Designing a minibinder against a DUF4625 domain-containing protein

The target is a DUF4625 domain-containing protein from Flavobacteriaceae.

Target sequence: MKASQTINNLKPKTYLSIITLFITFLFITSCSKKDDSNNCIEHTISECNEDSTKVNIRITNISDNVFCNVVLIDMNCGIIEQNQSSCYRAFESGYNYSFIELEIDGNTYTIQPIDFVGETPLENGYYTYQINTNDSNQQYEKLTLTFVED

The binder is a 94-residue minibinder that starts as: SAEVQNGTLYFTETSEEYGLTFYAAVDLATRRSRARARRKGSSEPVEGLEFTATALDDGKPRPDRLELIFKVNGKEVLKRRVSVPDGDVRIIDR

The two are predicted to dock like this:
Amino acid sequence: MKASQTINNLKPKTYLSIITLFITFLFITSCSKKDDSNNCIEHTISECNEDSTKVNIRITNISDNVFCNVVLIDMNCGIIEQNQSSCYRAFESGYNYSFIELEIDGNTYTIQPIDFVGETPLENGYYTYQINTNDSNQQYEKLTLTFVED
Amino acid sequence: SAEVQNGTLYFTETSEEYGLTFYAAVDLATRRSRARARRKGSSEPVEGLEFTATALDDGKPRPDRLELIFKVNGKEVLKRRVSVPDGDVRIIDR
Repeated sequence: MKASQTINNLKPKTYLSIITLFITFLFITSCSKKDDSNNCIEHTISECNEDSTKVNIRITNISDNVFCNVVLIDMNCGIIEQNQSSCYRAFESGYNYSFIELEIDGNTYTIQPIDFVGETPLENGYYTYQINTNDSNQQYEKLTLTFVED
Repeated sequence: SAEVQNGTLYFTETSEEYGLTFYAAVDLATRRSRARARRKGSSEPVEGLEFTATALDDGKPRPDRLELIFKVNGKEVLKRRVSVPDGDVRIIDR
């Protein structure tokens, strides 16, 4: 038997108010940078210093993952969500690929060039490194780079 | 961590003592190599980094073993031995 009718204490308005306060409280807590869906730990981000007289490079995330702590060469690019791009950052020289490191779900993945012997330096301009992921969980295998001249 | 991809040994290790993450890539056929260090929480390059990868001579159809040494401003800050037998990689460190 249900004895719910003997609970003569709370009116619908009271329940709604309590639920609303509780939901609001959860949303406020969820806005904490520790518990958000991307789970990224934020660090200082390098300035967006594009310069039309130099080689400007951005990263576009074309994967199904959120990229955290993205590093391009020596620049901290921060968080790049799915289908988003970083700002352009200017470099004195650049190539079809560069050092890139990022985190996905707390794991680190890296592109580490050895050298650029035999490679032609990029002309001054604007370029995109499109970064995707494959099914590997190996630090140096998971990331794929597609070079785009903008 | 350590792995081999397309004949290149890749190595990464973070030292909490020095606040640095060390990277190396070594072409196993030619011994061309590159090292990098990043300071925890910084976007500035680490100056004074030196790196050597030395083959531990053991004969030959046997797996190669390498000794990796990182120095910063002349001080040895990390040394590791890595076995690289036919795509299997194991860090032999202390």

The site on the target consists mostly of loops. It mixes nonpolar and aromatic side chains (Val71, Phe99, Ile114, Tyr140) with amides (Asn76, Gln112, Gln138, Gln139) and acids (Asp74, Glu101, Asp115, Glu141). Every structure and outcome here is a computed prediction, not an experimental result. Each step makes one or more swaps in the parent sequence, the best binder design so far.

1. For T8I, the predicted binding outlook is positive. Thr8, on the binder's second strand, rests against target Ile114, and isoleucine keeps that contact, probably offering a better nonpolar match. Elsewhere, binder Ser43 takes over from Arg38 at target Val71 and Asn76 and gains a hydrogen bond to the Asp74 backbone. The swap is carried forward.

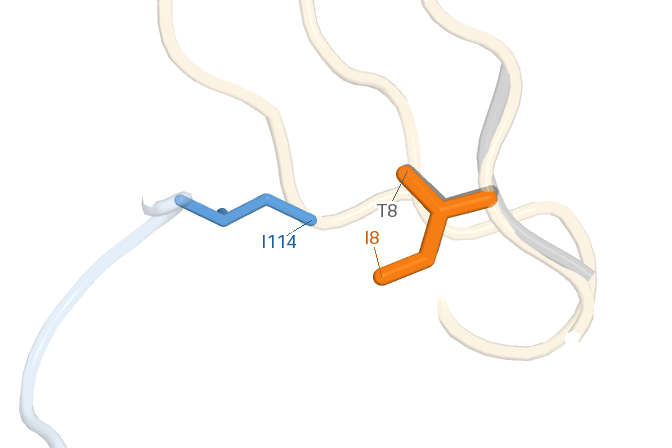
T8I beside target Ile114, with the old side chain gray, the new one orange and the target blue. These views use one predicted model apiece and draw its polar contacts as dashes; the description keeps to bonds found in a majority of the models.

2. When it comes to Y10I+T12R+S43Y, predicted binding gets much worse. In the parent sequence, Tyr10 lies against target Gln112 and Tyr140, Thr12 hydrogen-bonds to target Gln139 and Tyr140, and loop residue Ser43 nestles by target Val71, Met75 and Asn76. The variant cannot be placed reliably, and no single swap can be blamed.

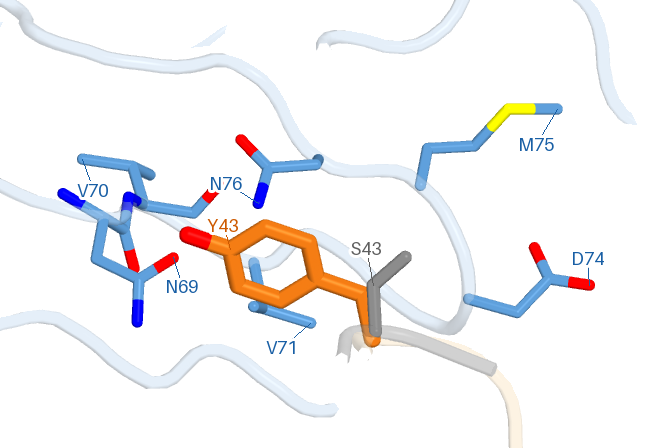
S43Y overlaid on the earlier pose, near target Val71, Asp74, Met75 and Asn76.

3. Q5Y+R36F+R65D is modelled as a much worse binder. Beforehand, binder Gln5 meets target Glu141 and binder Arg36 meets target Phe99, while Arg65 has no lasting partner on the target. The new binding geometry is too uncertain to show what fails.

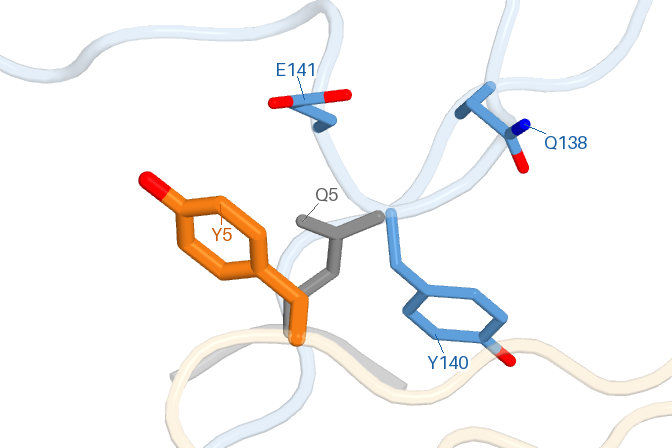
Q5Y overlaid on the earlier pose, near target Gln138, Tyr140 and Glu141.

4. For Q5A+T12W+R32K, the computed outlook is strongly negative. The replaced residues respectively touch target Glu141, hydrogen-bond to Gln139 and Tyr140, and form a salt bridge with Asp115. No dependable pose emerges. As in step 2, a bulky residue replaces binder Thr12, which makes crowding there a possible but untested cause.

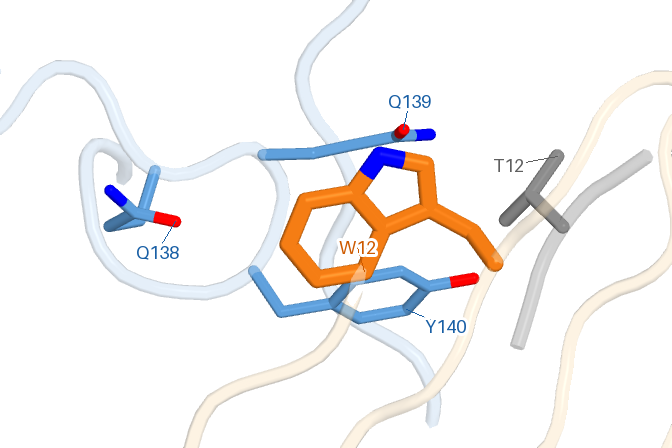
T12W with target Gln138, Gln139 and Tyr140.

5. With R34S, predicted binding gets better. Arg34, on the binder's fourth strand, leans on target Ile114 and bonds to Gln112 through its own backbone. Serine still engages both and adds hydrogen bonds to the target backbone at Pro113 and Ile114, although binder Ala25 loses touch with Ile114. A short hydroxyl side chain seems well suited to this loop's backbone. The swap joins the parent sequence.

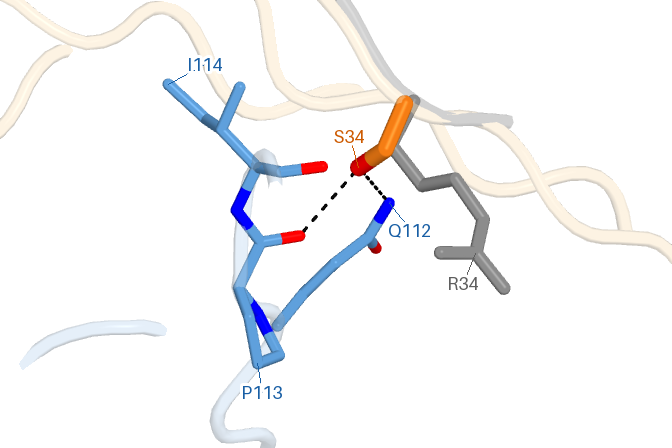
R34S with target Gln112, Pro113 and Ile114.

6. Q5H is predicted to be a neutral change. On the binder's first strand, Gln5 contacts only target Glu141, whereas histidine also reaches Gln138 and Tyr140 and hydrogen-bonds to Gln138 and Glu141. Binder Pro45 meanwhile leaves target Asp74. Extra contacts need not mean a better design, and the swap is not kept.

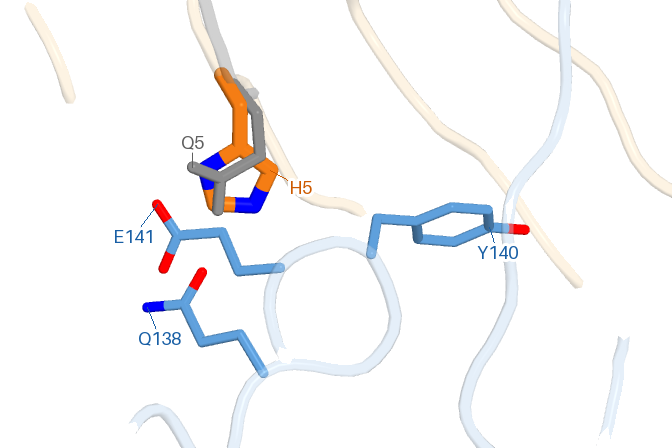
Q5H near target Gln138, Tyr140 and Glu141, with the old binder overlaid on the new pose.

7. For I69T, the predicted outlook is neutral. Neither isoleucine nor the more polar threonine engages the target from this spot on the binder's sixth strand, which probably explains the indifference. Ile69 stays.

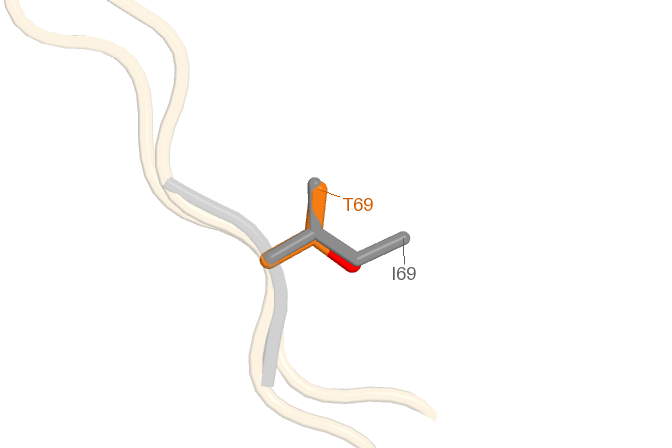
I69T, with the old binder overlaid on the new pose and no target residue close enough to draw.

8. As for V4I, modelled binding stays about where it was. Binder Val4 sits between two interface residues, but neither it nor isoleucine holds a target contact. Side chains alternate between the faces of a strand, so this one probably points away. Val4 remains.

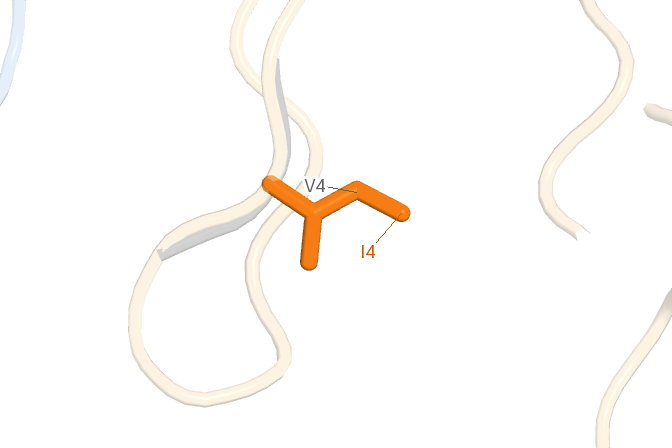
V4I, with no target residue near enough to show.

9. Y23P comes out as a far worse predicted binder. Tyr23, on the binder's third strand, lies against target Phe99 and Glu101 and hydrogen-bonds to the latter. Proline keeps only the Phe99 contact and, lacking a backbone NH, may also disturb the sheet. Binder Ser43 loses its bonds to the target backbone, and new contacts elsewhere do not compensate.

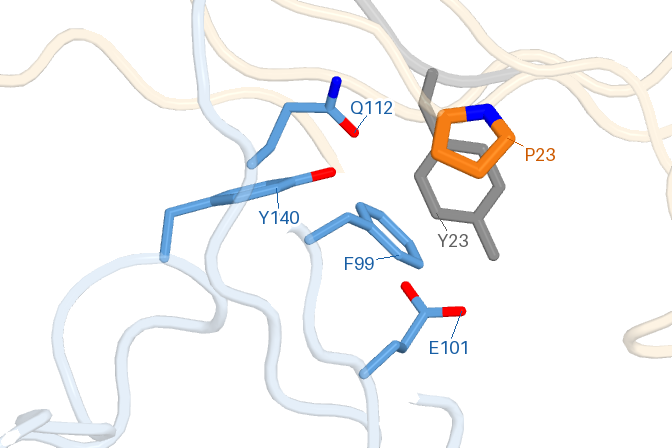
Y23P with target Phe99, Glu101, Gln112 and Tyr140.

10. For Y10M, the computed outlook is sharply negative. Methionine touches target Gln112 and Tyr140 as tyrosine does, but binder Glu3 now sits near the like-charged target Glu141, and binder Ser43 and Pro45 lose contacts. Tyrosine's rigid ring may help seat the whole interface.

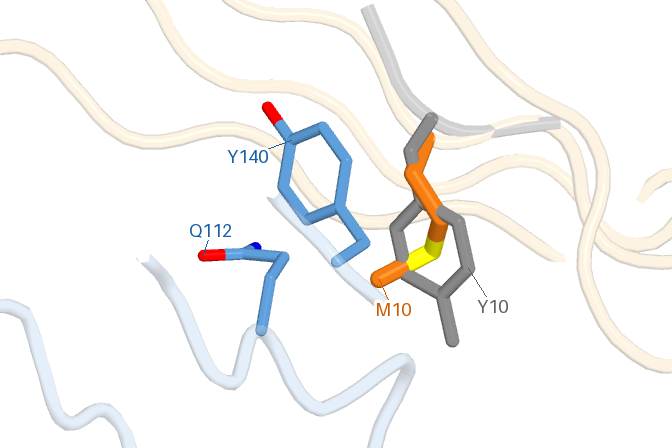
Y10M with target Gln112 and Tyr140.

11. With S1A, predicted binding is essentially unchanged. The binder's first residue only grazes target Gln139, so little seems to be lost when alanine gives up that contact. The parent sequence keeps Ser1.

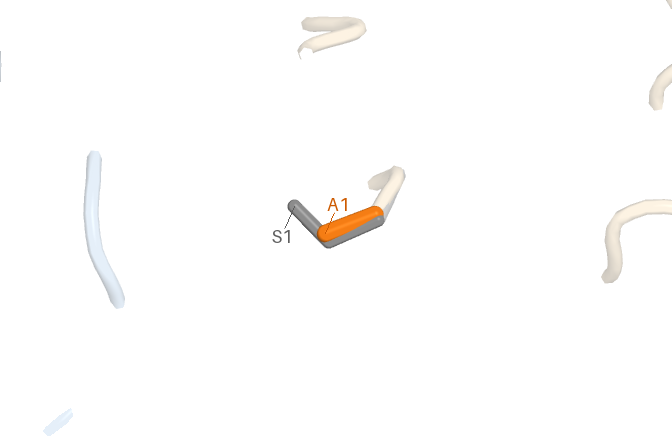
S1A, with the old binder overlaid on the new pose and no target residue within drawing range.

12. Q5V+E44R+G87D is modelled as a better binder. Val5 keeps the contact with target Glu141 and adds one with Tyr140. In the binder's loops, residue 44 only brushes target Asp74 before and after, and residue 87 has no stable target contact. Valine suits both a strand and an aromatic neighbour, and arginine may suit the acidic surroundings, but the credit cannot be divided. All three swaps are carried forward.

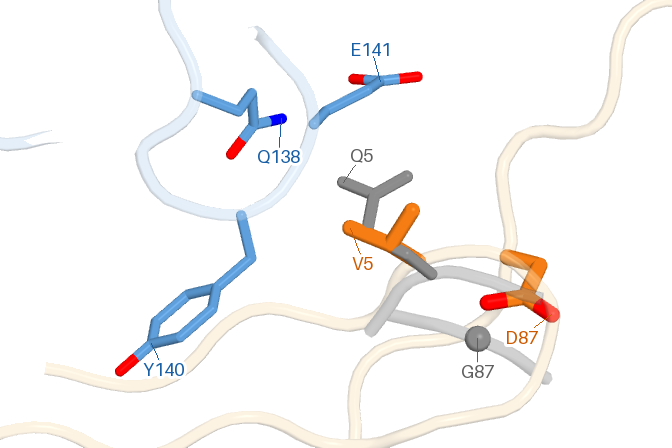
Q5V and G87D, with target Gln138, Tyr140 and Glu141.

13. For S43L, the predicted outlook is strongly negative. Binder Ser43 fits against target Val71, Met75 and Asn76 while hydrogen-bonding to the backbone of Asp74 and Asn76. Leucine touches all of these but makes neither bond, probably covering polar backbone groups without giving them a partner.

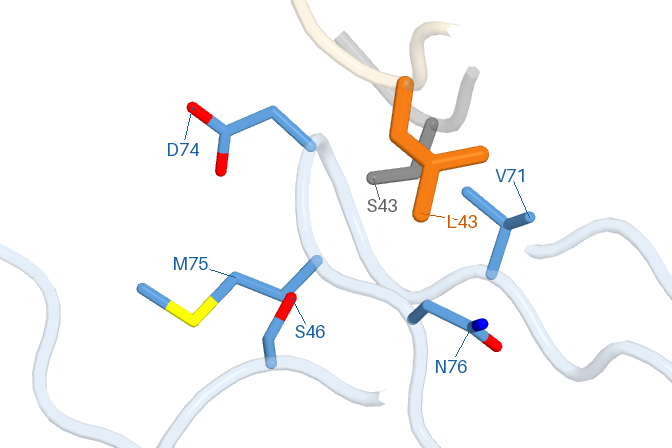
S43L with target Val71, Asp74, Met75 and Asn76.

14. When it comes to Y10W, computed binding gets far worse. Tryptophan still meets target Gln112 and Tyr140, while binder Val5 loses its contact with Tyr140. That hardly explains so large a drop. Taken with step 10, it suggests that tyrosine's particular shape or hydroxyl matters.

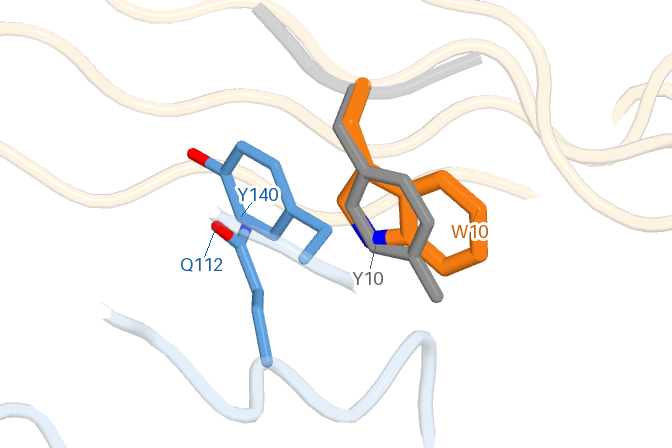
Y10W with target Gln112 and Tyr140.

15. V5R+Y23H+R36F is expected to be a much worse binder. Arg5 gives up target Tyr140, His23 loses the hydrogen bond to target Glu101, and Phe36 stays against target Phe99 but cannot make arginine's bond to the Ile73 backbone. Binder Thr12 and Pro45 also lose contacts. The missing hydrogen bonds are a plausible cause, though no swap is tested alone.

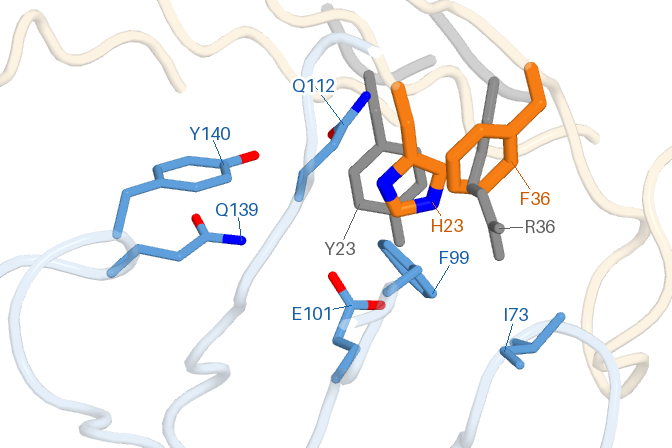
Y23H and R36F with target Ile73, Phe99, Glu101 and Gln112.

16. For Y23Q, the modelled outlook is neutral. Glutamine lacks the ring's contact with target Phe99, but keeps the hydrogen bond to Glu101 and adds one to Tyr140. Since proline and histidine both lose the Glu101 bond in much poorer variants, that bond may matter more than the ring. The parent sequence retains Tyr23.

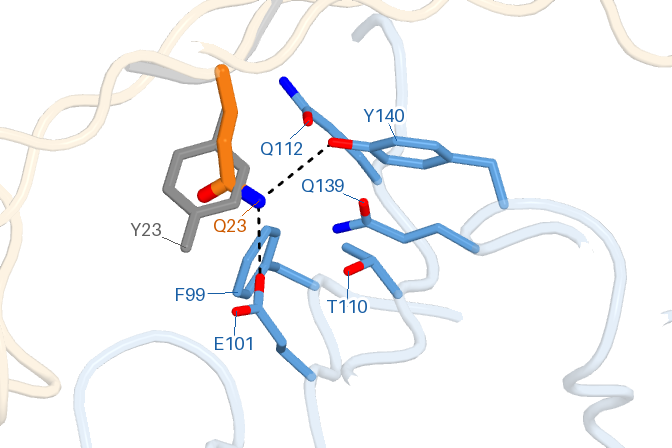
Y23Q with target Phe99, Glu101, Gln112 and Tyr140.

17. With R44K, predicted binding holds roughly steady. Both side chains are positive and only skim target Asp74, so they appear interchangeable in this binder loop. Binder Val5 slips off target Tyr140 at no evident cost. Arg44 stays.

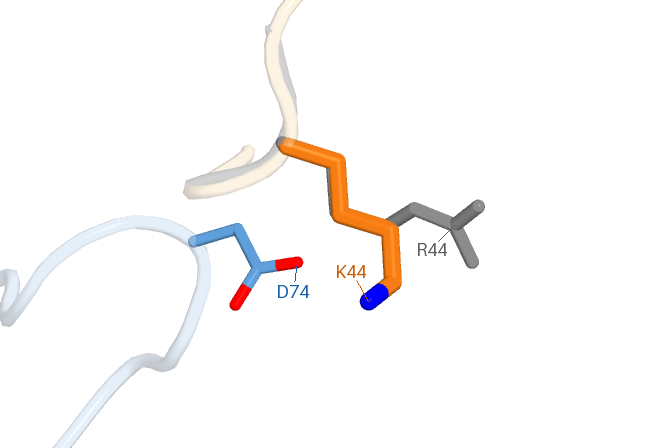
R44K with target Asp74.

18. A24R is predicted to make a far worse binder. On the binder's third strand, alanine and arginine alike make only glancing contact with target Gln112, so the contacts do not explain the loss. A long, charged side chain may disturb the binder's own fold.

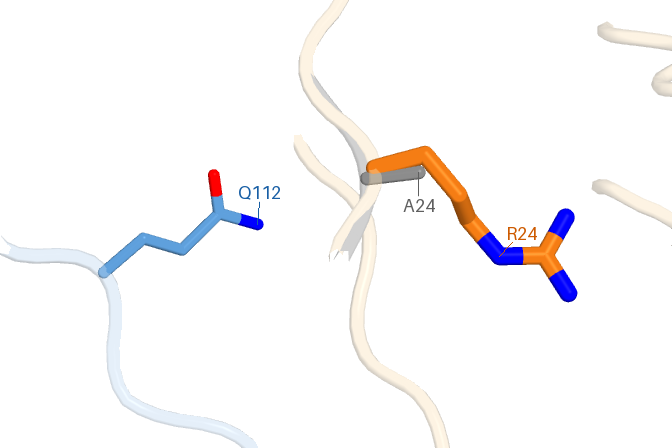
A24R with target Gln112.

The best design is the one from step 12, carrying Q5V+T8I+R34S+E44R+G87D. It is predicted to bind far better than the starting design, and its interface is modelled with confidence.

Final sequence: SAEVVNGILYFTETSEEYGLTFYAAVDLATRRSSARARRKGSSRPVEGLEFTATALDDGKPRPDRLELIFKVNGKEVLKRRVSVPDDDVRIIDR

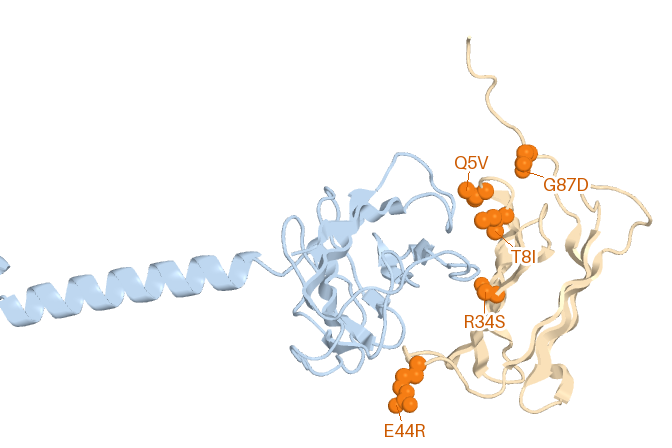
The whole final complex, with the target pale blue, the binder pale orange and the side chains changed from the start as orange spheres.

The predictions favor a binder that meets this target with its first four strands and a loop, matching nonpolar side chains while supplying hydrogen bonds to the target's backbone. That means isoleucine at position 8 against target Ile114, tyrosine at 10 against Gln112 and Tyr140, and small hydroxyl side chains at 34 and 43 for the backbone around Pro113 and Asp74 to Asn76. Position 23 appears to need a donor that reaches target Glu101, either tyrosine or glutamine.

The favored design also keeps Glu3 and Thr12 bonded to the target's Tyr140 loop, Arg36 bonded to the target's Ile73 backbone, and Arg32 and Arg38 paired with target Asp115 and Glu101, though none of these is tested alone. Binder Val5, Arg44 and Asp87 are supported only as a group. The predictions argue against methionine or tryptophan at 10, proline at 23, arginine at 24, leucine at 43 and, less certainly, bulky residues at 12 or phenylalanine at 36.